# A nanobody against an XRE family regulator, mutation by mutation

A histidine sits on a helix of our target, an XRE family transcriptional regulator from Alphaproteobacteria, and all three binding loops of a nanobody gather around it. The structures and binding changes we discuss come from computational prediction, with nothing measured at the bench.

Here is the target: MGLAVIFGRNVRKRRVSKGITLEALAHDVGLSYSYVGELERGRRNPTLKVIEQIARALEVDALALLQAEVSQSQ

And here is the starting nanobody: QLQLVESGGGLVQAGGSMRLSCAASGFSTNTPMGWHRQAPGKQRELVAKIFGGWTRYDDSVKGRFTISRDNTKNTVYLQMNSLKVEDTAVYYCAAYLDSDIMQIPYWGQGTQVTVSS

This is the structural model for those sequences.
Amino acid sequence: MGLAVIFGRNVRKRRVSKGITLEALAHDVGLSYSYVGELERGRRNPTLKVIEQIARALEVDALALLQAEVSQSQ
Amino acid sequence: QLQLVESGGGLVQAGGSMRLSCAASGFSTNTPMGWHRQAPGKQRELVAKIFGGWTRYDDSVKGRFTISRDNTKNTVYLQMNSLKVEDTAVYYCAAYLDSDIMQIPYWGQGTQVTVSS
Repeated sequence: MGLAVIFGRNVRKRRVSKGITLEALAHDVGLSYSYVGELERGRRNPTLKVIEQIARALEVDALALLQAEVSQSQ
Repeated sequence: QLQLVESGGGLVQAGGSMRLSCAASGFSTNTPMGWHRQAPGKQRELVAKIFGGWTRYDDSVKGRFTISRDNTKNTVYLQMNSLKVEDTAVYYCAAYLDSDIMQIPYWGQGTQVTVSS
């Protein structure tokens, strides 16, 4: 699974869990609604700066957003 | 036509309060809005943003400034309390318009706020 897909899925999962709309996240980080939507679907290749901005807005470590889910953890 | 008209600026003593207004003509009430400020010799910096019920503040103004919006008047407000000399700046209203990747600010002409000691 590509890194862009992993990141997009993690962003959507964290955003939904916090009850944040796509529009509100986009405005918070200064990105267009369309871009953030495509980013969540794994269709954009964000810069490291964009990744950091989104992580800050979602109150999570940027590295956590880049980790693939594992089928089991400790 | 698109137009942002700021008002309410002026001279105020430190510790005082002031309310800025931004009348937005031609913009949808769903357009995200905000306030920025620029002190002499400094870059324009974010003060507060608003979209629907969601707001965000720069750390330097949290607890002192409140952004609000009246959709019936298509007007955005900035209530500034406990003003400090370092709050002295030209305050700009912004409407944020989507481009391909970024939101791009559409700026008003600005209103001067001067806080004296």

Numbering runs sequentially along each chain, without an antibody scheme, and our histidine is His27. Its helix also presents Glu23, Ala24 and Asp28, which face the nanobody's CDR2 loop. The target then turns through Gly30, Leu31 and Ser32 into a helix bearing Tyr33, Ser34 and Tyr35. CDR3 lies along this stretch and also reaches target Arg44. We compare each mutant with the running best, initially the starting design.

## Lys49His/Gln103Leu

We begin with two binder residues that meet target His27. Lys49 in CDR2 rests against it and hydrogen-bonds to its backbone. Gln103 in CDR3 also hydrogen-bonds to His27, lies against target Gly30 and Leu31, and pairs backbones with Gly30.

The double mutant is predicted to bind far more weakly. It has no reliable docked structure, so we can only infer a cause: histidine lacks lysine's reach, and leucine lacks glutamine's polar amide. Either could matter.

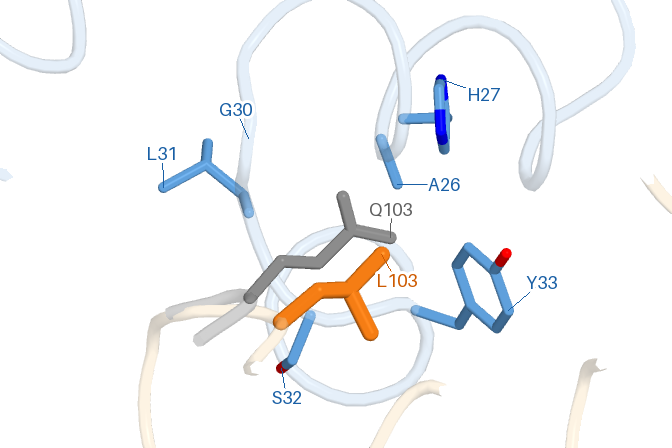
Gln103Leu, with the old side chain gray, the new one orange and target residues, including His27, Gly30 and Leu31, blue. Throughout, dashed lines are the polar contacts of just the one model drawn; the text counts only contacts that most of the models share.

## Gln103Trp

Here tryptophan alone replaces the glutamine that links target His27 to the Gly30 loop. This mutant scores far below the running best, and its placement on the target is uncertain. A bulky, rigid indole probably cannot reproduce the fit of a slender amide.

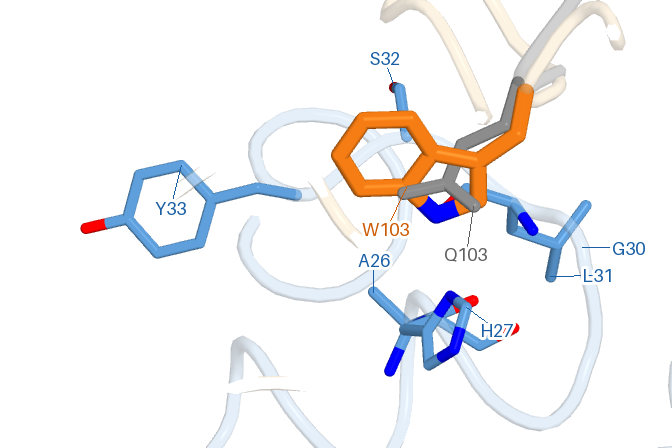
Gln103Trp beside target His27, Gly30 and Leu31.

## Asp100Thr

Binder Asp100, in CDR3, forms a salt bridge with target Arg44 and hydrogen-bonds through its backbone to target Ser32. Threonine here is expected to reduce affinity. We have no dependable complex to inspect, but a neutral side chain cannot pair charges with arginine, and that is the likely cost.

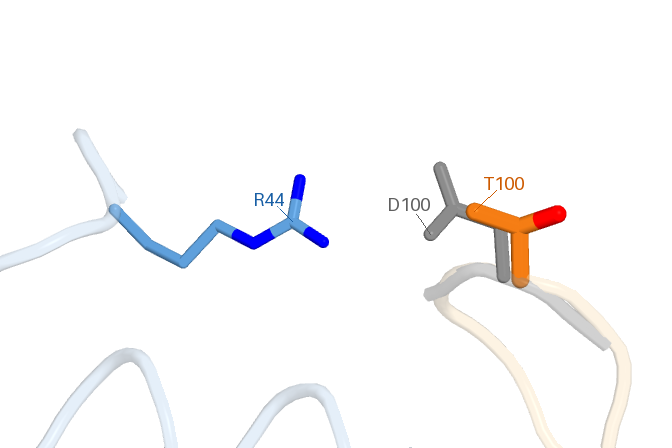
Asp100Thr with target Arg44.

## Gln103Tyr

Now tyrosine takes the place of binder Gln103, against target His27, Gly30 and Leu31. The mutation is predicted to be harmful, and the binding geometry is unresolved. Tyrosine can hydrogen-bond, but its hydroxyl sits beyond a stiff ring, presumably poorly placed to stand in for the amide.

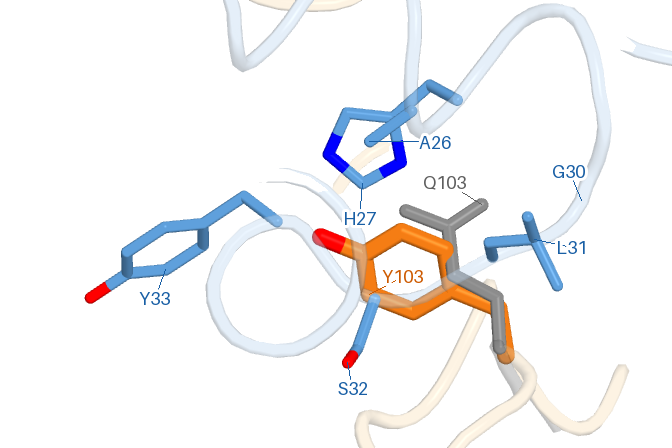
Gln103Tyr near target His27 and the stretch from Gly30 to Tyr33.

## Tyr96Gln/Asp98Met

Both mutations fall in CDR3. Tyr96 leans on target His27, while Asp98 touches target Ser32 and hydrogen-bonds to the backbone of Tyr33.

This mutant is expected to be a weaker binder. No trustworthy arrangement emerges, and we cannot divide the blame. Glutamine removes an aromatic surface, and methionine removes a carboxylate, a group well suited to the exposed backbone amides at the start of a helix.

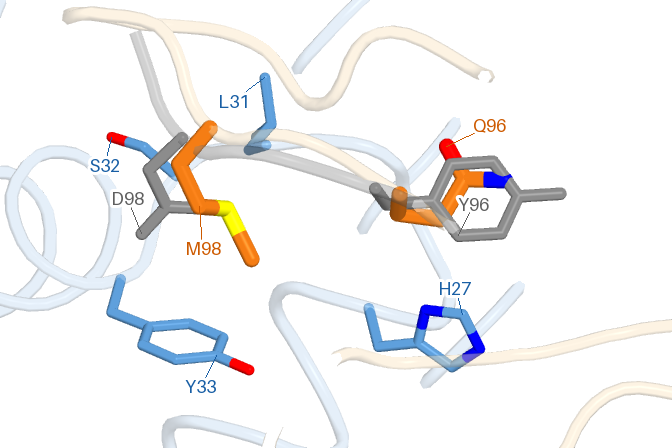
Tyr96Gln/Asp98Met with target His27, Leu31, Ser32 and Tyr33.

## Phe51Leu

Over in CDR2, Phe51 lies against target Glu23 and His27. With leucine there, the nanobody is predicted to bind more tightly, and this mutant becomes the running best.

Leucine touches the same partners, so the interest lies in its neighbours. The backbones of binder Met33 and Ile50 now hydrogen-bond to target His27, and binder Lys49 gains a bond to the backbone of target Asp28. A smaller hydrophobic side chain may let the helix settle closer.

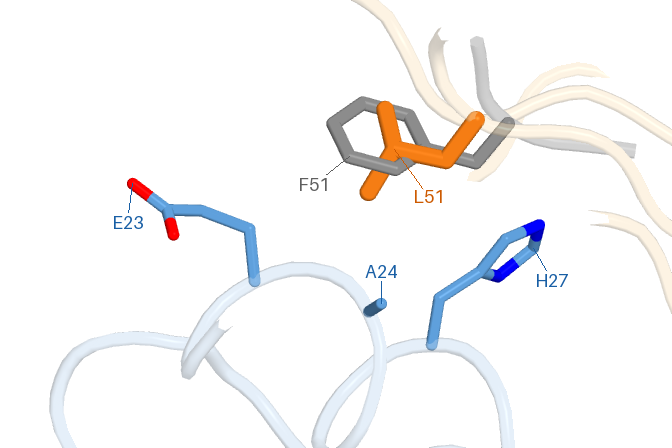
Phe51Leu facing target Glu23, Ala24 and His27.

## Trp54Tyr/Asp100Glu

Trp54 in CDR2 covers target Ala24, His27 and Asp28, and Asp100 in CDR3 pairs with target Arg44. Each mutation stays within its chemical family. Together they are expected to reduce affinity sharply.

Tyr54 keeps Ala24 and hydrogen-bonds to Asp28, against which binder Arg56 now also presses, but it loses His27. Glu100 retains the backbone bond to target Ser32 and loses the salt bridge. This suggests that length matters as well as charge, though neither mutation is tested alone.

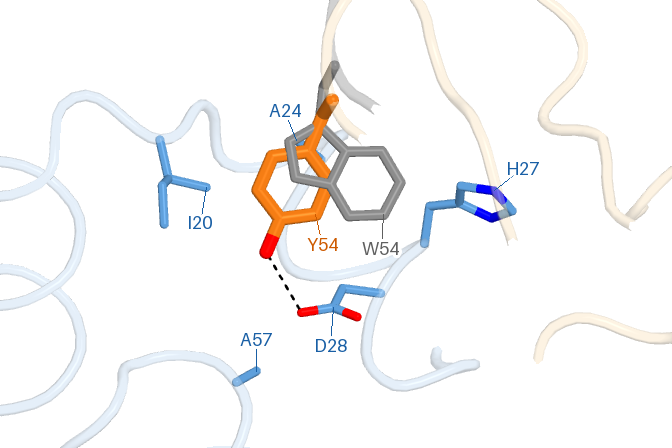
Trp54Tyr with target residues including Ala24, His27 and Asp28.

## Gln103Ser

In the running best, binder Gln103 both touches and hydrogen-bonds to target His27, besides meeting Gly30 and Leu31. The serine mutant scores below that design.

Serine preserves the loop contacts but lets go of His27. The hydrogen bonds that arrived with Leu51, from binder Met33, Lys49 and Ile50, disappear too. Serine is apparently too short to hold helix and loop at once.

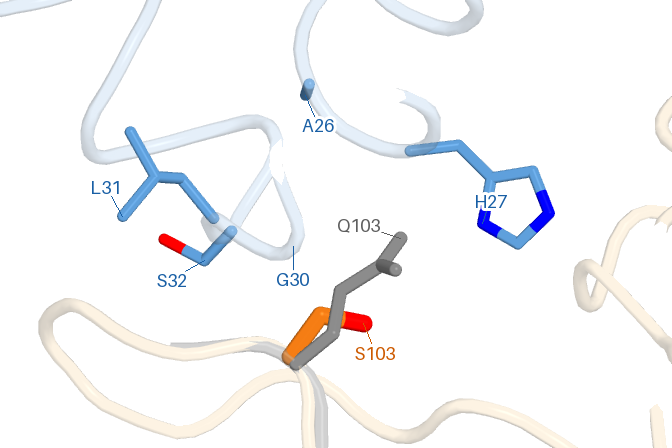
Gln103Ser alongside target His27, Gly30 and Leu31.

## Arg56His

Binder Arg56, in CDR2, makes a salt bridge with target Asp28. Exchanging it for histidine is predicted to be very harmful. The mutant cannot be placed with confidence, but histidine is shorter and mostly uncharged at neutral pH, so loss of the charge pair is a reasonable explanation.

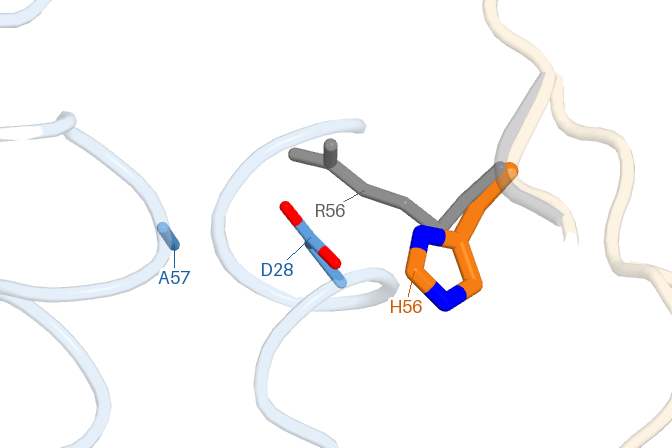
Arg56His laid onto the earlier design's pose, with target Asp28 and Ala57.

## Ile50Arg/Gln103Met

Binder Ile50 hydrogen-bonds to target His27 through its backbone, while Gln103 spans His27 and the adjoining loop. This pair of mutations is expected to give a much weaker binder.

The new contacts cannot be read reliably. Methionine has roughly glutamine's size without its amide, and arginine adds bulk and charge beside binder Lys49. One or both may disturb the fit around the histidine.

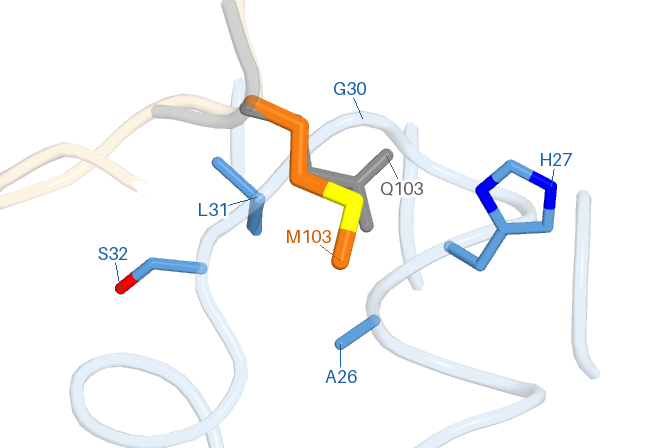
Gln103Met with target Ala26, His27, Gly30, Leu31 and Ser32.

## Tyr96Asp

The ring of binder Tyr96 rests on target His27, and this mutation swaps it for a small acid. The mutant is predicted to bind more weakly. Asp96 still touches the histidine, but binder Gln103 no longer packs against it. Perhaps the broad ring helps organize the side chains around His27.

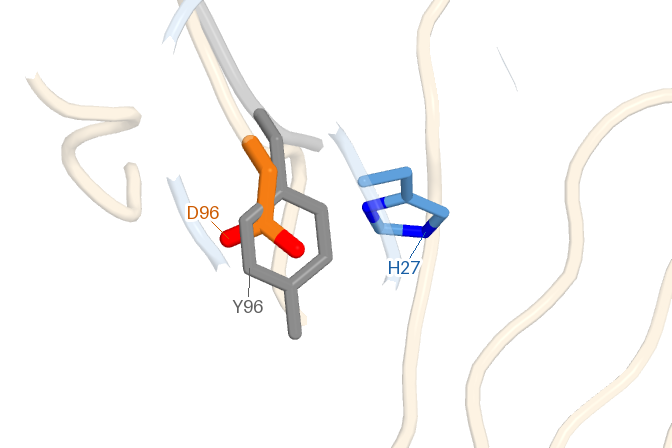
Tyr96Asp next to target His27.

## Leu51Thr/Met102Ser

Leu51 in CDR2 contacts target Glu23 and His27, whereas Met102 in CDR3 only grazes target Gly30, Leu31 and Ser32. With small polar residues at both positions, the mutant scores far below the running best. Lost hydrophobic surface is a plausible reason, but without a credible complex we cannot say where it matters.

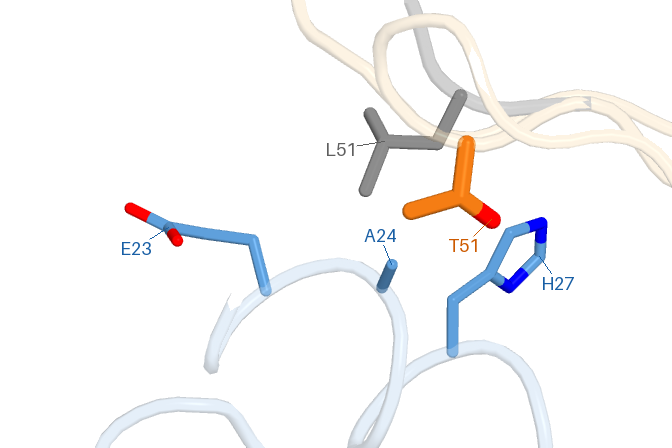
Leu51Thr superimposed on the earlier design's pose, with target Glu23, Ala24 and His27.

## Leu51Phe/Asp98Ser

This mutant returns phenylalanine to the spot where Leu51 meets target Glu23 and His27. It also shortens binder Asp98, the partner of target Ser32 and Tyr33. The combination is expected to reduce affinity greatly.

Phe51 keeps leucine's partners, but the hydrogen bonds gained by binder Met33, Lys49 and Ile50 vanish, supporting our idea that leucine allows a closer fit. Ser98 still touches Ser32 but misses the Tyr33 backbone, which may add to the cost.

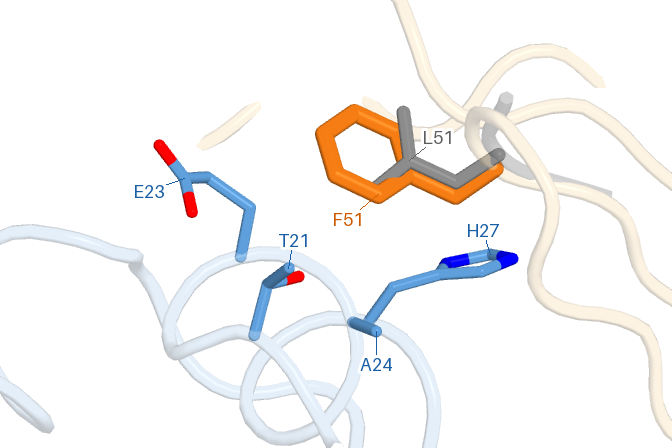
Leu51Phe near target Thr21, Glu23, Ala24 and His27.

## Met102Tyr

Binder Met102 makes only glancing contact with the target loop from Gly30 to Ser32. Tyrosine in its place is predicted to be helpful, and it joins Leu51 in the running best.

The new residue settles against target Leu31. Its flat ring probably offers that hydrophobic residue a firmer surface than flexible methionine does.

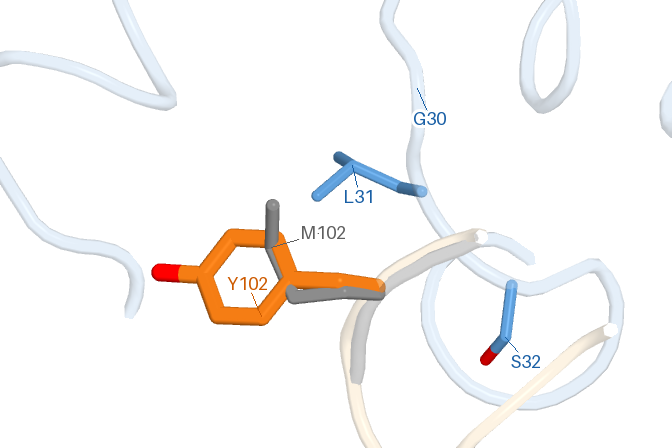
Met102Tyr beside target Gly30, Leu31 and Ser32.

## Ile50Gln/Ser99Gly

Ile50 in CDR2 offers its backbone to target His27, and Ser99 in CDR3 just brushes target Ser32. This mutant is expected to be a stronger binder, so we carry both mutations forward.

Gln50 keeps the same backbone bond, and the contacts reveal no role for its side chain. Gly99 gains a backbone hydrogen bond to Ser32, possibly because glycine lets the loop bend more freely. Still, the credit belongs to the pair, since neither is tested separately.

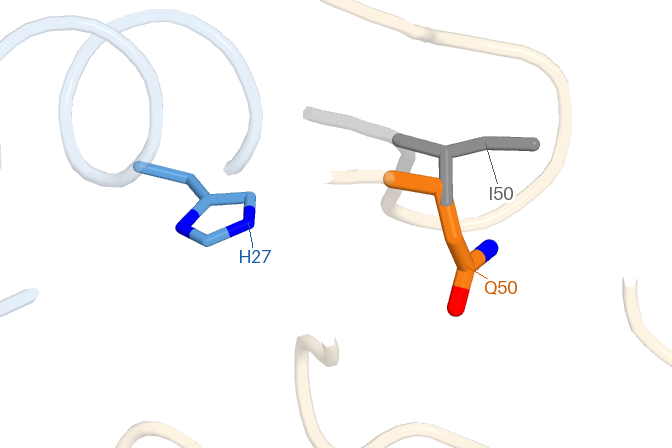
Ile50Gln with target His27.

## Leu51Thr/Gln103Tyr

Both of these binder positions adjoin target His27, with Leu51 also touching Glu23, and Gln103 touching Gly30 and Leu31. The mutant is predicted to bind much more weakly.

Thr51 loses Glu23, and Tyr103 holds only Gly30. The bonds from binder Lys49 to target Asp28 and from binder Gln50 to His27 also go. Binder Asp98 gains hydrogen bonds to target Ser34, but these apparently cannot offset a looser hold on the His27 helix.

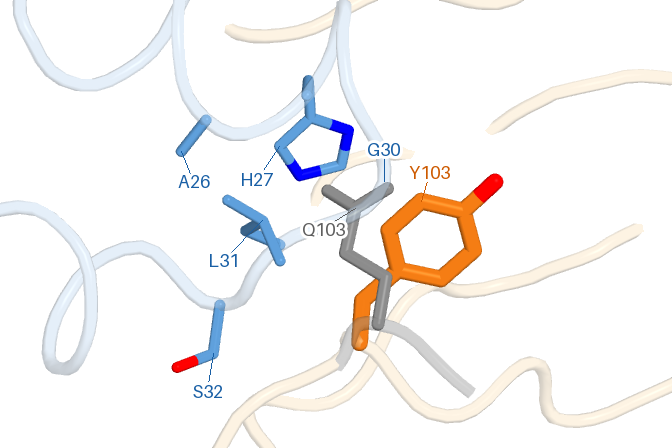
Gln103Tyr among target Ala26, His27, Gly30, Leu31 and Ser32.

## Leu51Gln/Tyr102Leu

Here glutamine replaces the leucine against target Glu23 and His27, and leucine replaces the tyrosine against target Leu31. The result scores far below the running best.

Gln51 keeps its neighbours and adds a hydrogen bond to the backbone of target Ala24, while Leu102 scarcely reaches the loop. The lost packing, the cost of burying a polar amide, or both may outweigh the new bond.

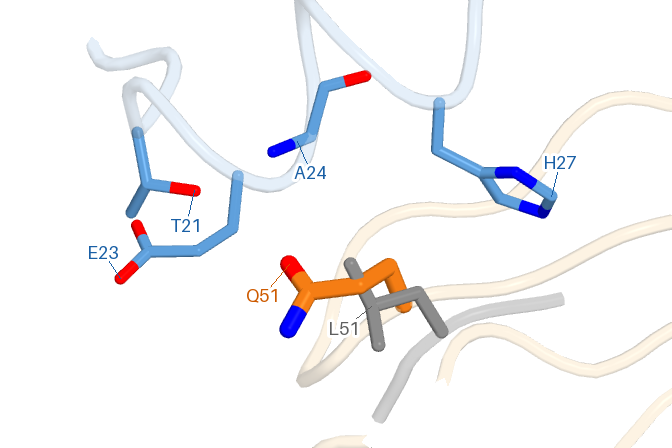
Leu51Gln facing target Thr21, Glu23, Ala24 and His27.

## Ile50Gln/Phe51Leu/Ser99Gly/Met102Tyr

These mutations together define the best design of the series. It is predicted to bind far more tightly than the start, and its interface is modelled with confidence.

Its sequence is: QLQLVESGGGLVQAGGSMRLSCAASGFSTNTPMGWHRQAPGKQRELVAKQLGGWTRYDDSVKGRFTISRDNTKNTVYLQMNSLKVEDTAVYYCAAYLDGDIYQIPYWGQGTQVTVSS

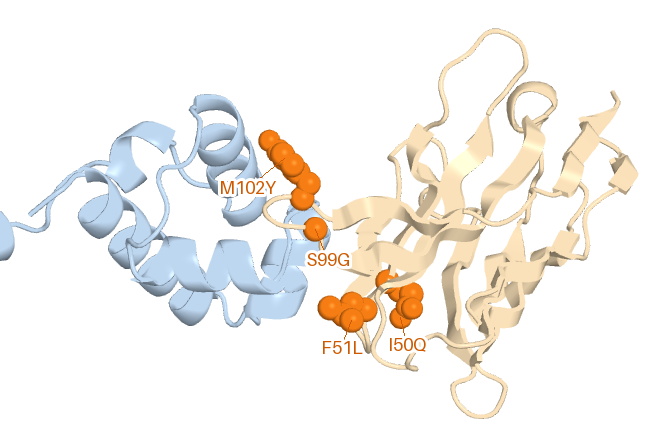
The whole final complex, with the target pale blue, the binder pale orange and the side chains that differ from the start as orange spheres.

## What this target wants

The predictions favor a binder that surrounds target His27. Binder Pro32, Lys49, Leu51, Trp54 and Tyr96 supply the packing, while Lys49, Gln103 and the backbone of residue 50 supply hydrogen bonds. Position 51 does best with a compact hydrophobic leucine. Position 103 favors glutamine, whose length and amide seem suited to spanning helix and loop.

They also favor complementary charges of suitable reach: binder Arg56 for target Asp28, and binder Asp100 for target Arg44. Along the target's Gly30 to Ser32 loop, the preferred CDR3 bonds through its backbone at positions 99, 100, 101 and 103. It sets Asp98 against the target's Tyr33 backbone, Ile101 against Tyr35, and an aromatic Tyr102 against Leu31. Binder Gln50 and Gly99 are supported as a pair.

What the predictions discourage is an aromatic or very short residue at 103, a small acid at 96, and giving up either salt bridge. They also warn against trading established contacts for a new hydrogen bond, since several mutants gain one and are still expected to be much weaker binders.